Changing a nanobody's contacts with arsenate reductase

An aspartate sits in a loop of the Aerococcaceae arsenate reductase, offering hydrogen bonds beside a helical surface of leucines. This is the site for our binder, a nanobody. All structures and binding outcomes here come from computation, not measurement.

Target sequence: MYTLIGYKPCSTCRAIEKNLKNLDLPYQYREITEDVPSGKELWQWYQASGESSIKRIMNTSGTLYRELNMKSQLAGRSEQEQLELIAQDGMLIKRPILLTPSGQVYIGKKVAEFLEEMRQGEESSS

Starting nanobody sequence: QVQLQESGGGLVQPGGSLRLSCAASGTIFRLRTMGWYRQAPGKERELVASIMSNGVTNYAESVEGRFTISRDNVKNTLYLQMNSLKPEDTAMYYCRDISTDSWGQGTQVTVSS

Modelled complex:
Amino acid sequence: MYTLIGYKPCSTCRAIEKNLKNLDLPYQYREITEDVPSGKELWQWYQASGESSIKRIMNTSGTLYRELNMKSQLAGRSEQEQLELIAQDGMLIKRPILLTPSGQVYIGKKVAEFLEEMRQGEESSS
Amino acid sequence: QVQLQESGGGLVQPGGSLRLSCAASGTIFRLRTMGWYRQAPGKERELVASIMSNGVTNYAESVEGRFTISRDNVKNTLYLQMNSLKPEDTAMYYCRDISTDSWGQGTQVTVSS
């Protein structure tokens, strides 16, 4: 069972959902503004993702991030403290996020890249 | 269909106080980052104060120490206590659900002697 963390108004998230269906991958959907990831979940997902920076799990280009001057508010805090702060609002969190049954985590553009690799592998073996 | 209804504006003398309220519906209020903005005639709308779901606040320099933002997650209501009001605080004040980018219709605050 895959888990897609997304935001329904986001067209990228909707495209990922369509790709999961087209690949016949069973998944559950988690709406990021209604079932907000905890700081602990974000820390675990960040570590599982292999990303080199915790900024990769943050929505740094979003309106909320700019309006609250989040760069300033995060400065000087530990990585875990920063993730606790961005967990206060789902719109501060990068989407989409894909959790695989094997425990891998893909964030942002890497979700689409992973699914494209799976699609290409499927075509090669058919 | 977030709905935000401001109230509490009015005419007040310099040095006076007002308390603005914003009733929210159609949203999971306790999970939202909320803010008060204001727009004086001929000026751009500016953030006055914001409050995150955990109660962390931020204020514009021009109002710090005089204004207090607060929230009541049981009543789904956002507040702005405005003390030591100055003529420069005269503006239309707007409630915003910053998380989902929804605006109220505004309430006028006029500070005049």
């Amino acid at each position: 069972m895959y888990t897609l963390i997304g935001y329904k108004p986001c067209s990228t998230c909707r495209a990922i959902e369509k790709n999961l269906k087209n690949l016949d991958l069973p998944y559950q959907y988690r709406e990021i503004t209604e079932d907000v990831p905890s700081g602990k979940e974000l820390w675990q997902w960040y570590q599982a993702s292999g990303e080199s920076s915790i900024k990769r799990i943050m929505n740094t280009s979003g309106t909320l991030y700019r309006e609250l001057n989040m760069k300033s508010q995060l400065a000087g805090r530990s990585e875990q403290e920063q993730l606790e702060l961005i967990a206060q609002d789902g719109m501060l969190i990068k989407r989409p996020i894909l959790l695989t049954p094997s425990g891998q985590v893909y964030i942002g553009k890497k979700v689409a890249e992973f699914l494209e690799e799976m699609r290409q592998g499927e075509e090669s073996s058919s | 269909q977030v709905q935000l209804q401001e109230s509490g504006g009015g005419l007040v003398q310099p040095g006076g106080s007002l308390r603005l309220s914003c009733a929210a519906s159609g949203t999971i209020f306790r999970l939202r980052t909320m803010g008060w903005y204001r727009q004086a005639p001929g000026k751009e709308r500016e953030l006055v104060a914001s409050i995150m779901s955990n109660g962390v606040t931020n204020y514009a320099e021009s109002v710090e120490g005089r204004f207090t933002i607060s929230r009541d997650n049981v009543k789904n209501t956002l507040y702005l206590q405005m003390n030591s009001l100055k003529p420069e605080d005269t503006a239309m004040y707007y409630c915003r659900d910053i998380s989902t980018d929804s605006w109220g219709q505004g309430t006028q605050v006029t500070v005049s002697s």

Numbering runs sequentially along each chain rather than following an antibody scheme. At the start, the binder's Thr33 in CDR1 and Ser99 in CDR3 hydrogen-bond to that aspartate, the target's Asp89. CDR1 also meets the target's Thr33 and Glu34, CDR2 meets its Gln88, and CDR3 meets its Leu64 and Glu67. Each variant is built on the best design so far, and its mutations carry forward only if it beats that design.

1. The variant with L31I in CDR1 and S99Y in CDR3 has a predicted affinity far below that of the starting design. Originally, the binder's Leu31 packs against the target's Glu34, and its Ser99 hydrogen-bonds to Asp89. Isoleucine branches closer to the backbone, and tyrosine is much larger than serine. Either could disturb the fit, but no reliable bound structure emerges to show how.

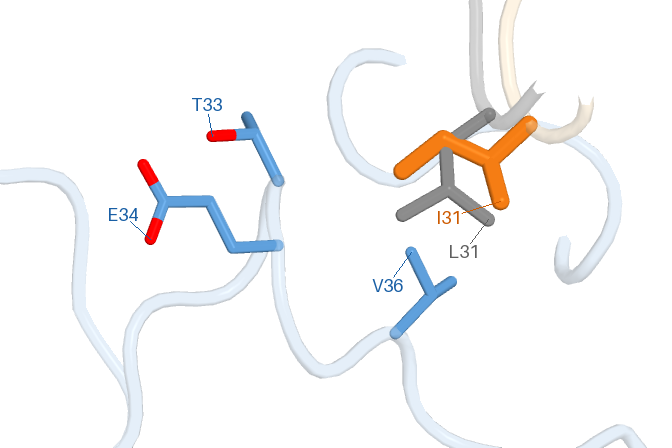
L31I is shown near the target's Thr33, Glu34 and Val36, with the old side chain gray, the new one orange and target residues blue. Throughout, dashed lines are the polar contacts of just the one model drawn; the discussion ignores those that don't recur across predictions.

2. With I28Y and L31F, both in CDR1, the binder's predicted hold on the target is much weaker. Both positions still pack against the target's Glu34, while Tyr28 adds a hydrogen bond to it and Phe31 reaches the target's Val36. However, the binder's Arg32 loses its bond to the backbone of the target's Thr33. The two rings may gain their contacts at a neighbor's expense.

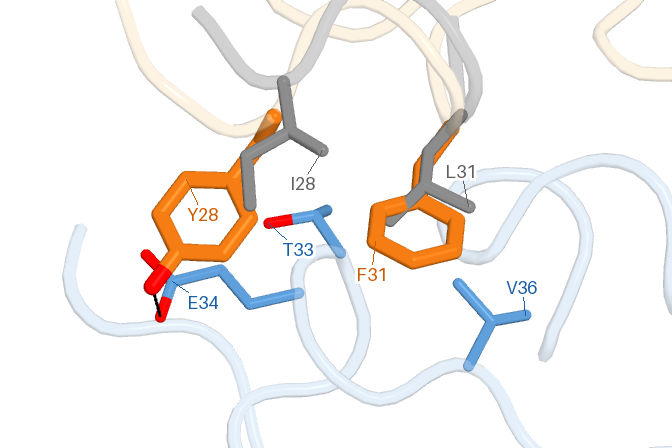
I28Y and L31F are shown beside the target's Thr33, Glu34 and Val36.

3. R32K in CDR1 and S99V in CDR3 leave the nanobody a far weaker binder in the prediction. Lysine keeps the charge but lacks the broad guanidinium tip of Arg32, which had bonded to the target's Thr33 backbone. Valine lacks a hydroxyl to offer the target's Asp89. The new placement is too uncertain to confirm either explanation.

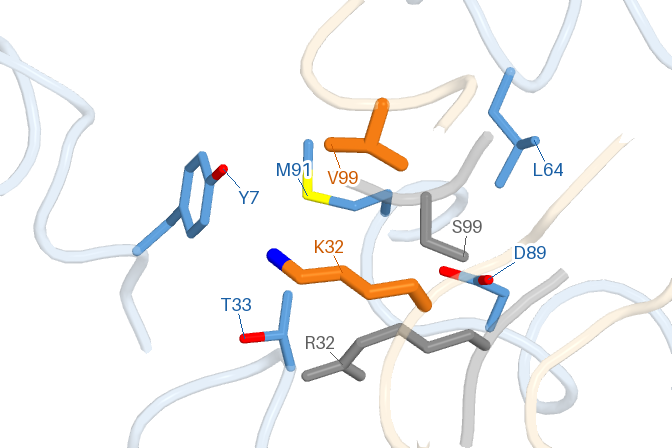
R32K and S99V are shown with the target's Tyr7, Thr33, Leu64, Asp89 and Met91.

4. The binder bearing R32P in CDR1 and S53T in CDR2 is predicted to underperform the starting design badly. Proline constrains the loop and cannot donate arginine's hydrogen bond. Threonine adds a methyl group where Ser53 bonded to the backbone and side chain of the target's Gln88. Again, no dependable complex is available to inspect.

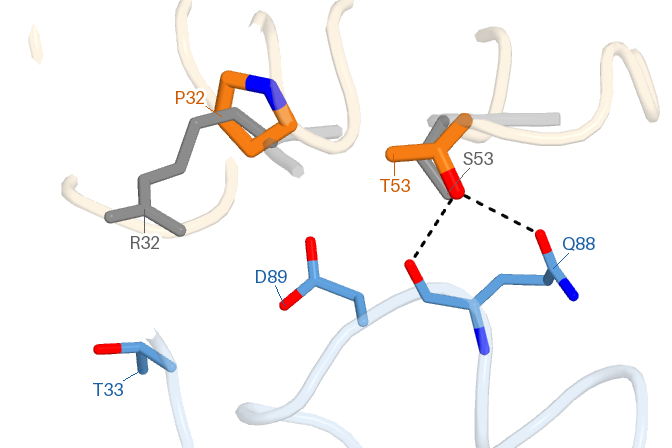
R32P and S53T are shown with the target's Thr33, Gln88 and Asp89.

5. The variant with S53K in CDR2 and S99G in CDR3 rises above the starting design in predicted affinity. Lys53 trades serine's bonds to the target's Gln88 for packing against it, and reaches the backbone of the target's Ala87. The binder's Asn54 gains a backbone bond to Gln88. Gly99 gives up the Asp89 bond and only grazes the target's Leu64 and Met91, while the binder's Thr33 and Met52 lose contact with Leu68. Longer reach at 53, extra room at 99, or both may outweigh these losses. This becomes the best design so far.

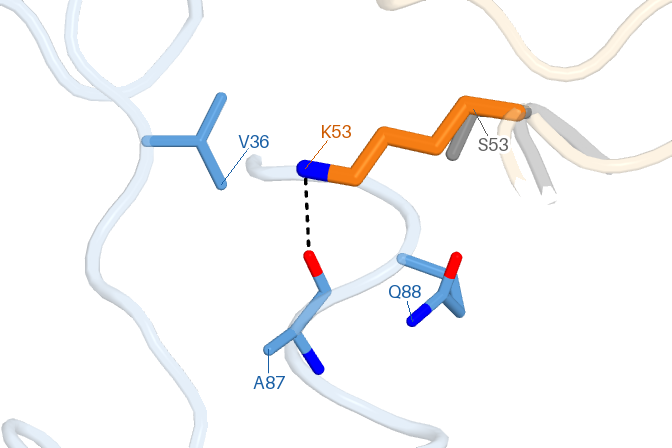
S53K is shown near the target's Val36, Ala87 and Gln88.

6. With T33S in CDR1 and N54A in CDR2, the modelled hold is much weaker. The binder's Ser33 keeps threonine's contacts with the target's Leu64 and Asp89, and its Met52 regains Leu68. Ala54 keeps the backbone bond to the target's Gln88 but loses asparagine's side-chain bond and packing. The visible loss is at 54, though threonine's missing methyl group could also matter.

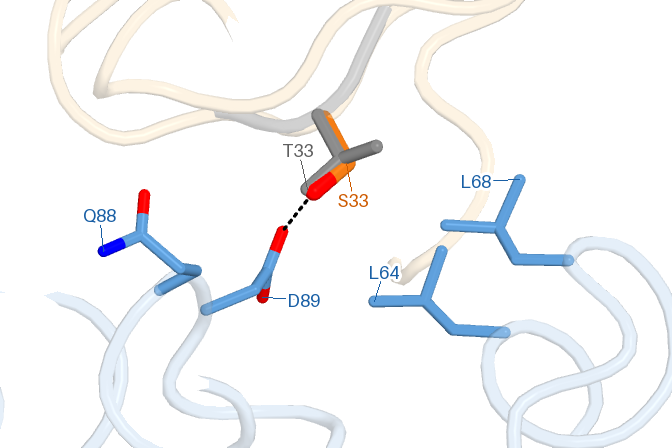
T33S is shown among the target's Leu64, Leu68, Gln88 and Asp89.

7. I28Y in CDR1 and K53R in CDR2 make the nanobody a stronger predicted binder. Tyr28 packs against the target's Glu34, as isoleucine did, and adds a hydrogen bond. Arg53 bonds to the backbones of both Ala87 and Gln88 on the target, where lysine bonded only to Ala87, and still packs against Gln88. Arginine's several donor groups suit neighboring backbone carbonyls. The binder's Met52 also regains the target's Leu68. Both mutations enter the best design so far, with their separate contributions unknown.

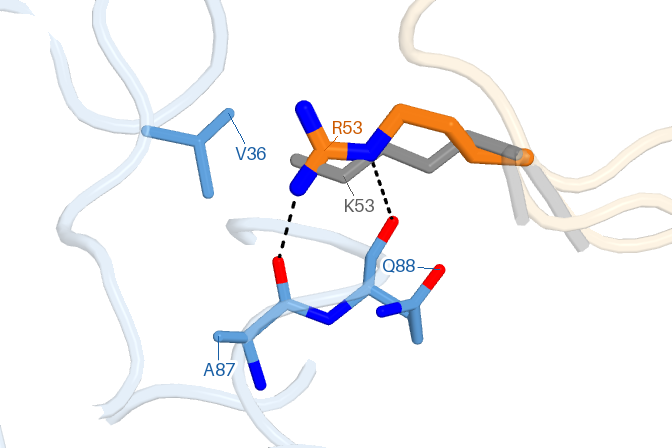
K53R is shown near the target's Val36, Ala87 and Gln88.

8. The binder bearing R96S and G99L, both in CDR3, is computed to fall well short of the best design so far. Leu99 packs against the target's Thr63, Leu64 and Met91, much more than glycine did, but Ser96 cannot replace arginine's salt bridge to the target's Glu67. The binder's Arg32 and Asn54 lose hydrogen bonds, and its Met52 moves from the target's Leu68 to Met70 and Leu85. The added packing seems unable to repay the polar losses.

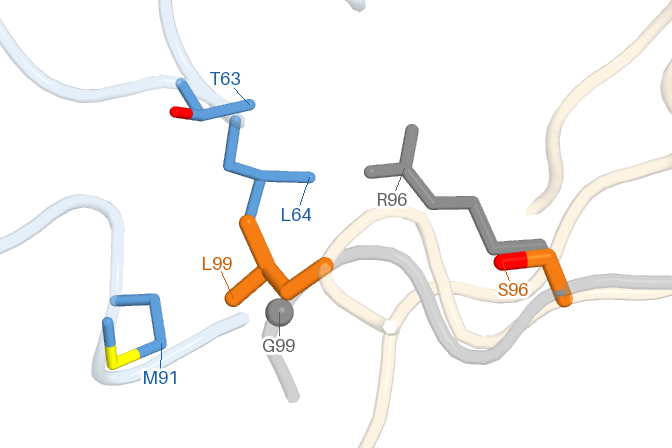
R96S and G99L are shown with the target's Thr63, Leu64 and Met91, with the old binder laid onto the new pose.

9. The variant with G99I and T100I, both in CDR3, sinks far below the best design so far in predicted affinity. Ile99 packs against the target's Leu64 and Met91, but Ile100 loses threonine's contact with the target's Tyr7. The binder's Arg96 salt bridge, Arg32 backbone contact and Met52 packing on Leu68 also disappear. The resemblance to the previous variant suggests that bulk at 99 nudges the binder off other contacts.

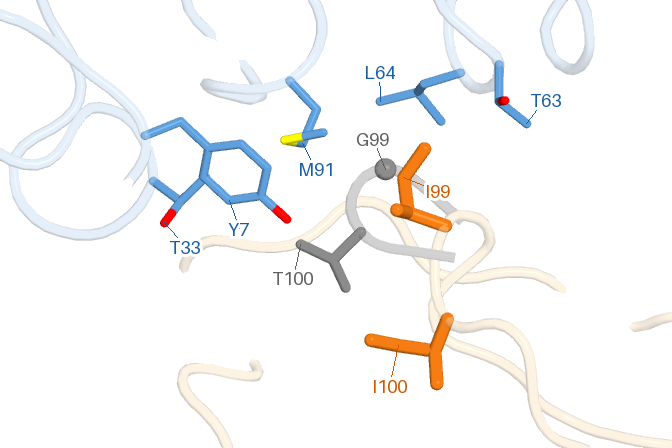
G99I and T100I are shown with the target's Tyr7, Thr33, Thr63, Leu64 and Met91.

10. With R32L in CDR1 and S50G in CDR2, the expected hold is far weaker. Leu32 cannot make arginine's hydrogen bonds to the target's Thr33 and merely brushes Asp89. The binder's Tyr28 and Leu31 also stop packing against the target's Glu34. Gly50, like serine, scarcely meets the target's Leu68. The pattern suggests that Arg32 helps seat CDR1.

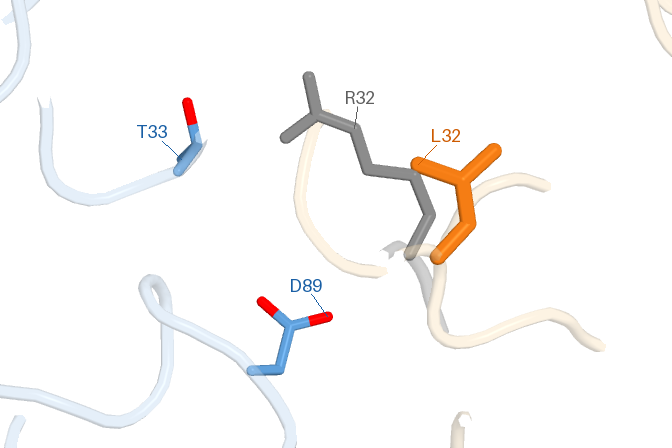
R32L is shown near the target's Thr33 and Asp89.

11. R53S and G99S restore two starting residues and leave a much weaker predicted binder. The serines recover their bonds to the target's Gln88 and Asp89, but position 53 loses its Ala87 bond and Gln88 packing, and the binder's Asn54 loses its backbone bond. Only Tyr28 now differs from the start, so it cannot sustain the gains alone. Arg53, Gly99 or both must contribute.

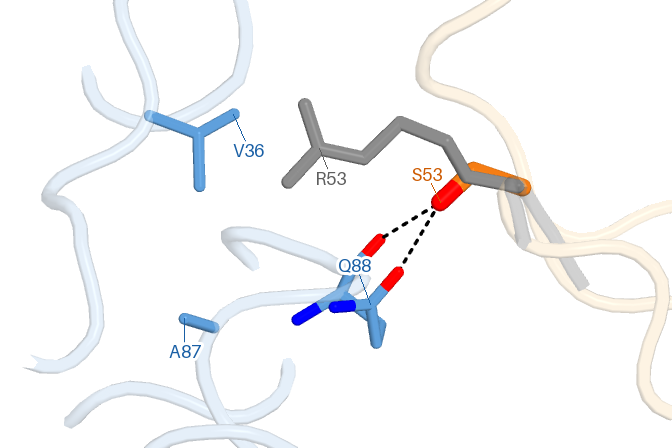
R53S is shown near the target's Val36, Ala87 and Gln88.

12. The binder bearing M52W in CDR2 and G99N in CDR3 does far worse in the prediction than the best design so far. Flexible Met52 had packed against the target's Leu68 and Gln88. A rigid indole may not fit there, and asparagine may crowd the space glycine left open. Without a trustworthy bound structure, both ideas remain guesses.

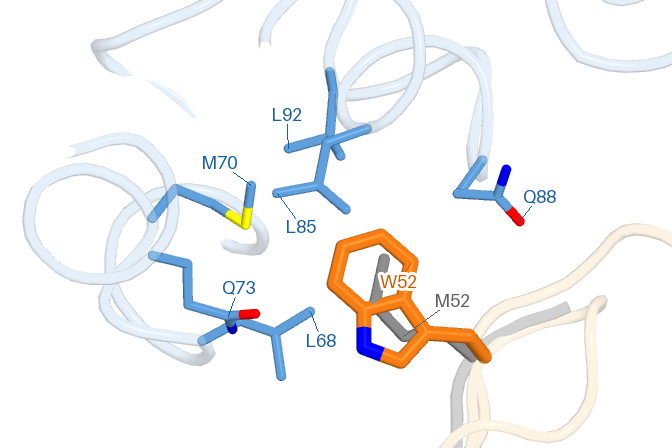
M52W is shown among the target's Leu68, Met70, Gln73, Leu85, Gln88 and Leu92.

13. The variant with Y28G in CDR1 and R53L in CDR2 drops sharply in computed affinity. Gly28 loses tyrosine's bond and packing with the target's Glu34. Leu53 still packs against the target's Gln88, but its hydrocarbon side chain cannot bond to backbone carbonyls. The binder's Arg32 also loses its backbone contact, so both loops appear less well anchored.

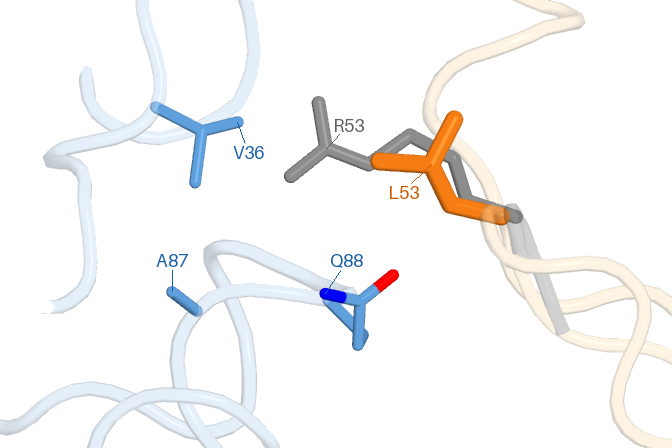
R53L is shown near the target's Val36, Ala87 and Gln88.

14. With R53L and N54A, both in CDR2, the predicted hold is much weaker. Arginine's bonds vanish and Leu53 only skims the target's Gln88, while Ala54 keeps its backbone bond but loses packing. The binder's Met52, Val56 and Asn58 pick up the target's Met70, Leu85 and Gln73, respectively. These contacts apparently do not replace a close fit around Gln88.

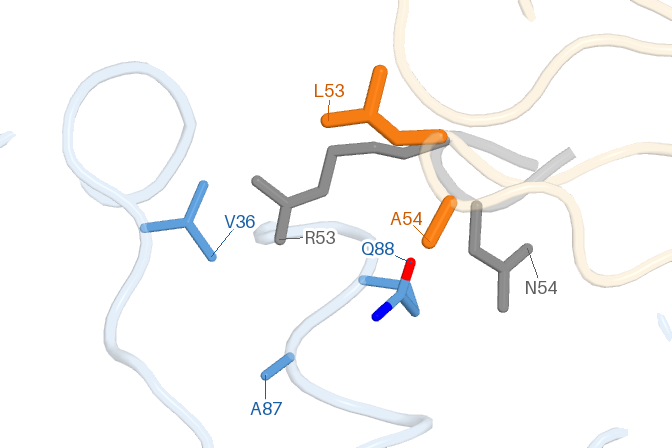
R53L and N54A are shown near the target's Val36, Ala87 and Gln88.

15. M52Y and R53Q, both in CDR2, leave the nanobody a far weaker binder in the model. Tyr52 keeps methionine's packing against the target's Leu68 and Gln88 and adds a bond to Gln73. Gln53 keeps arginine's backbone bonds and packing, and the binder's Asn54 gains a bond to Gln88. The contacts do not explain the drop, though ring strain against the target or the lost positive charge might.

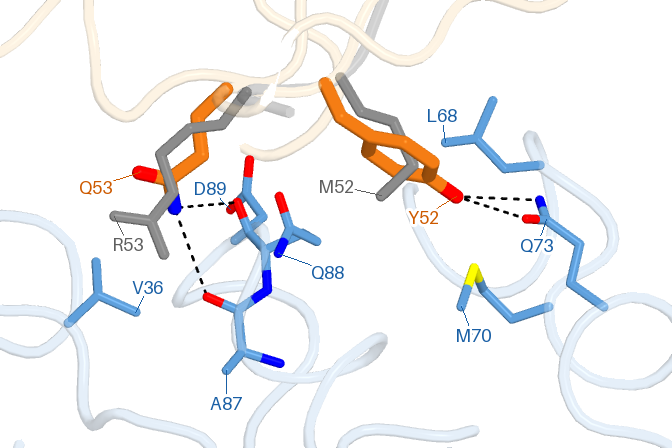
M52Y and R53Q are shown with the target's Leu68, Gln73, Ala87, Gln88 and nearby residues.

16. The binder bearing Y28K and T33K, both in CDR1, is expected to trail the best design so far by a wide margin. Lysines might seem suited to the target's acidic Glu34 and Asp89. Yet the binder's compact Thr33 both bonded to Asp89 and packed against Leu64, a role a long, charged chain may fill poorly. The new contacts cannot be reliably modelled.

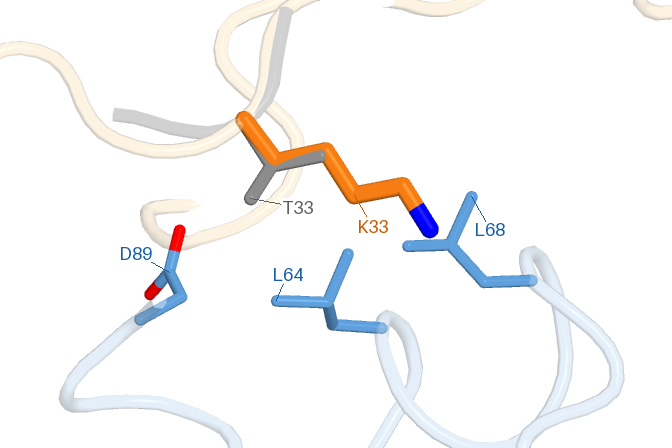
T33K is shown with the target's Leu64, Leu68 and Asp89, with the variant laid onto the earlier design's pose.

17. The variant with Y28K in CDR1 and N54Y in CDR2 falls steeply in predicted affinity. Lys28 still packs against the target's Glu34 but bonds to its backbone instead of its side chain, and the binder's Arg32 gains a salt bridge to Glu34. Tyr54 packs against the target's Gln88 without asparagine's backbone bond. Either altered bond could matter, and the new charge pair evidently does not compensate.

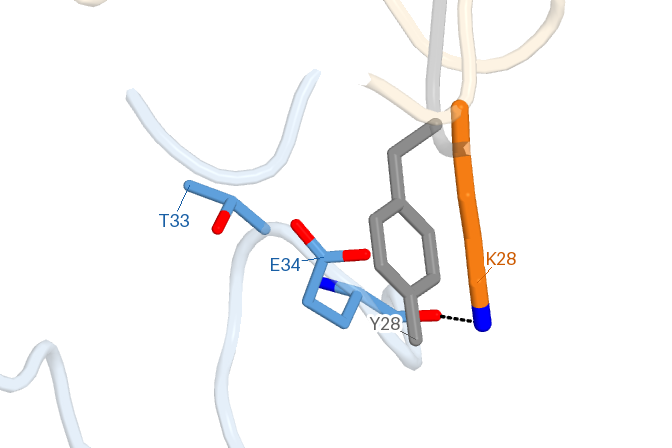
Y28K is shown beside the target's Thr33 and Glu34.

18. With T33H in CDR1 and S50M in CDR2, the computed hold is much weaker. His33 keeps a side-chain bond to the target's Asp89 but loses the backbone bond, and trades Leu64 for packing against Leu68, Gln88 and Asp89. Met50 packs against Leu68, which serine hardly reached. The binder shifts, probably to accommodate the added bulk, and CDR1 loses its Glu34 packing and its bond to the target's Thr33 backbone.

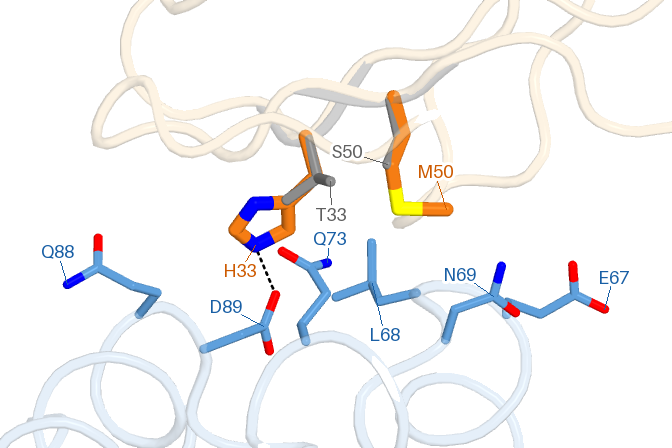
T33H and S50M are shown with the target's Glu67, Leu68, Gln88, Asp89 and nearby residues, with the old binder laid onto the new pose.

The best design overall is variant 7, which carries I28Y, S53R and S99G relative to the start. It is predicted to bind better than the starting nanobody, with a confidently modelled interface.

Final nanobody sequence: QVQLQESGGGLVQPGGSLRLSCAASGTYFRLRTMGWYRQAPGKERELVASIMRNGVTNYAESVEGRFTISRDNVKNTLYLQMNSLKPEDTAMYYCRDIGTDSWGQGTQVTVSS

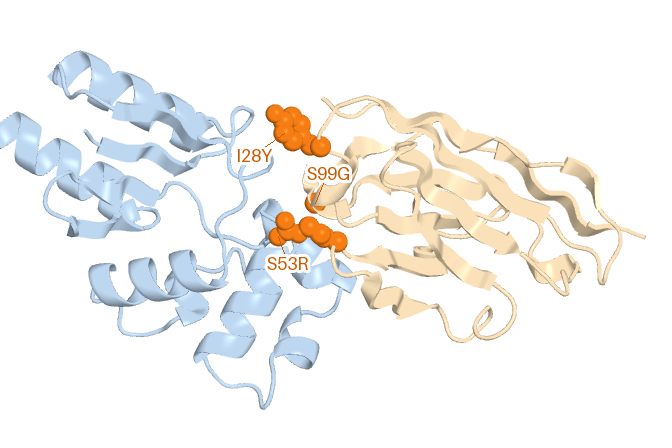
The final complex is shown with the target pale blue, the binder pale orange and side chains that differ from the start as orange spheres.

Because the mutations come in pairs, preferences at single positions remain inferences. In CDR1, the predictions favor Tyr28 and Leu31 against the target's Glu34, Arg32 donating bonds to the target's Thr33, and a compact threonine at binder position 33 linking Asp89 and Leu64. In CDR2, they favor flexible Met52 against the target's Leu68, a long, positive donor at 53 for the Ala87 and Gln88 backbones, and Asn54 against Gln88. The target's Glu67 is met by the binder's Arg96 and framework Tyr37, with Ile98 packing against Glu67 and Leu64. Glycine is favored at binder position 99, beside Thr100, which rests on the target's Tyr7.

The predictions argue against added bulk at binder positions 33, 52 and 99, against replacing Arg32, Asn54 or Arg96, and against leucine at 53. Above all, they favor keeping all three loops seated together over extra packing that costs established hydrogen bonds.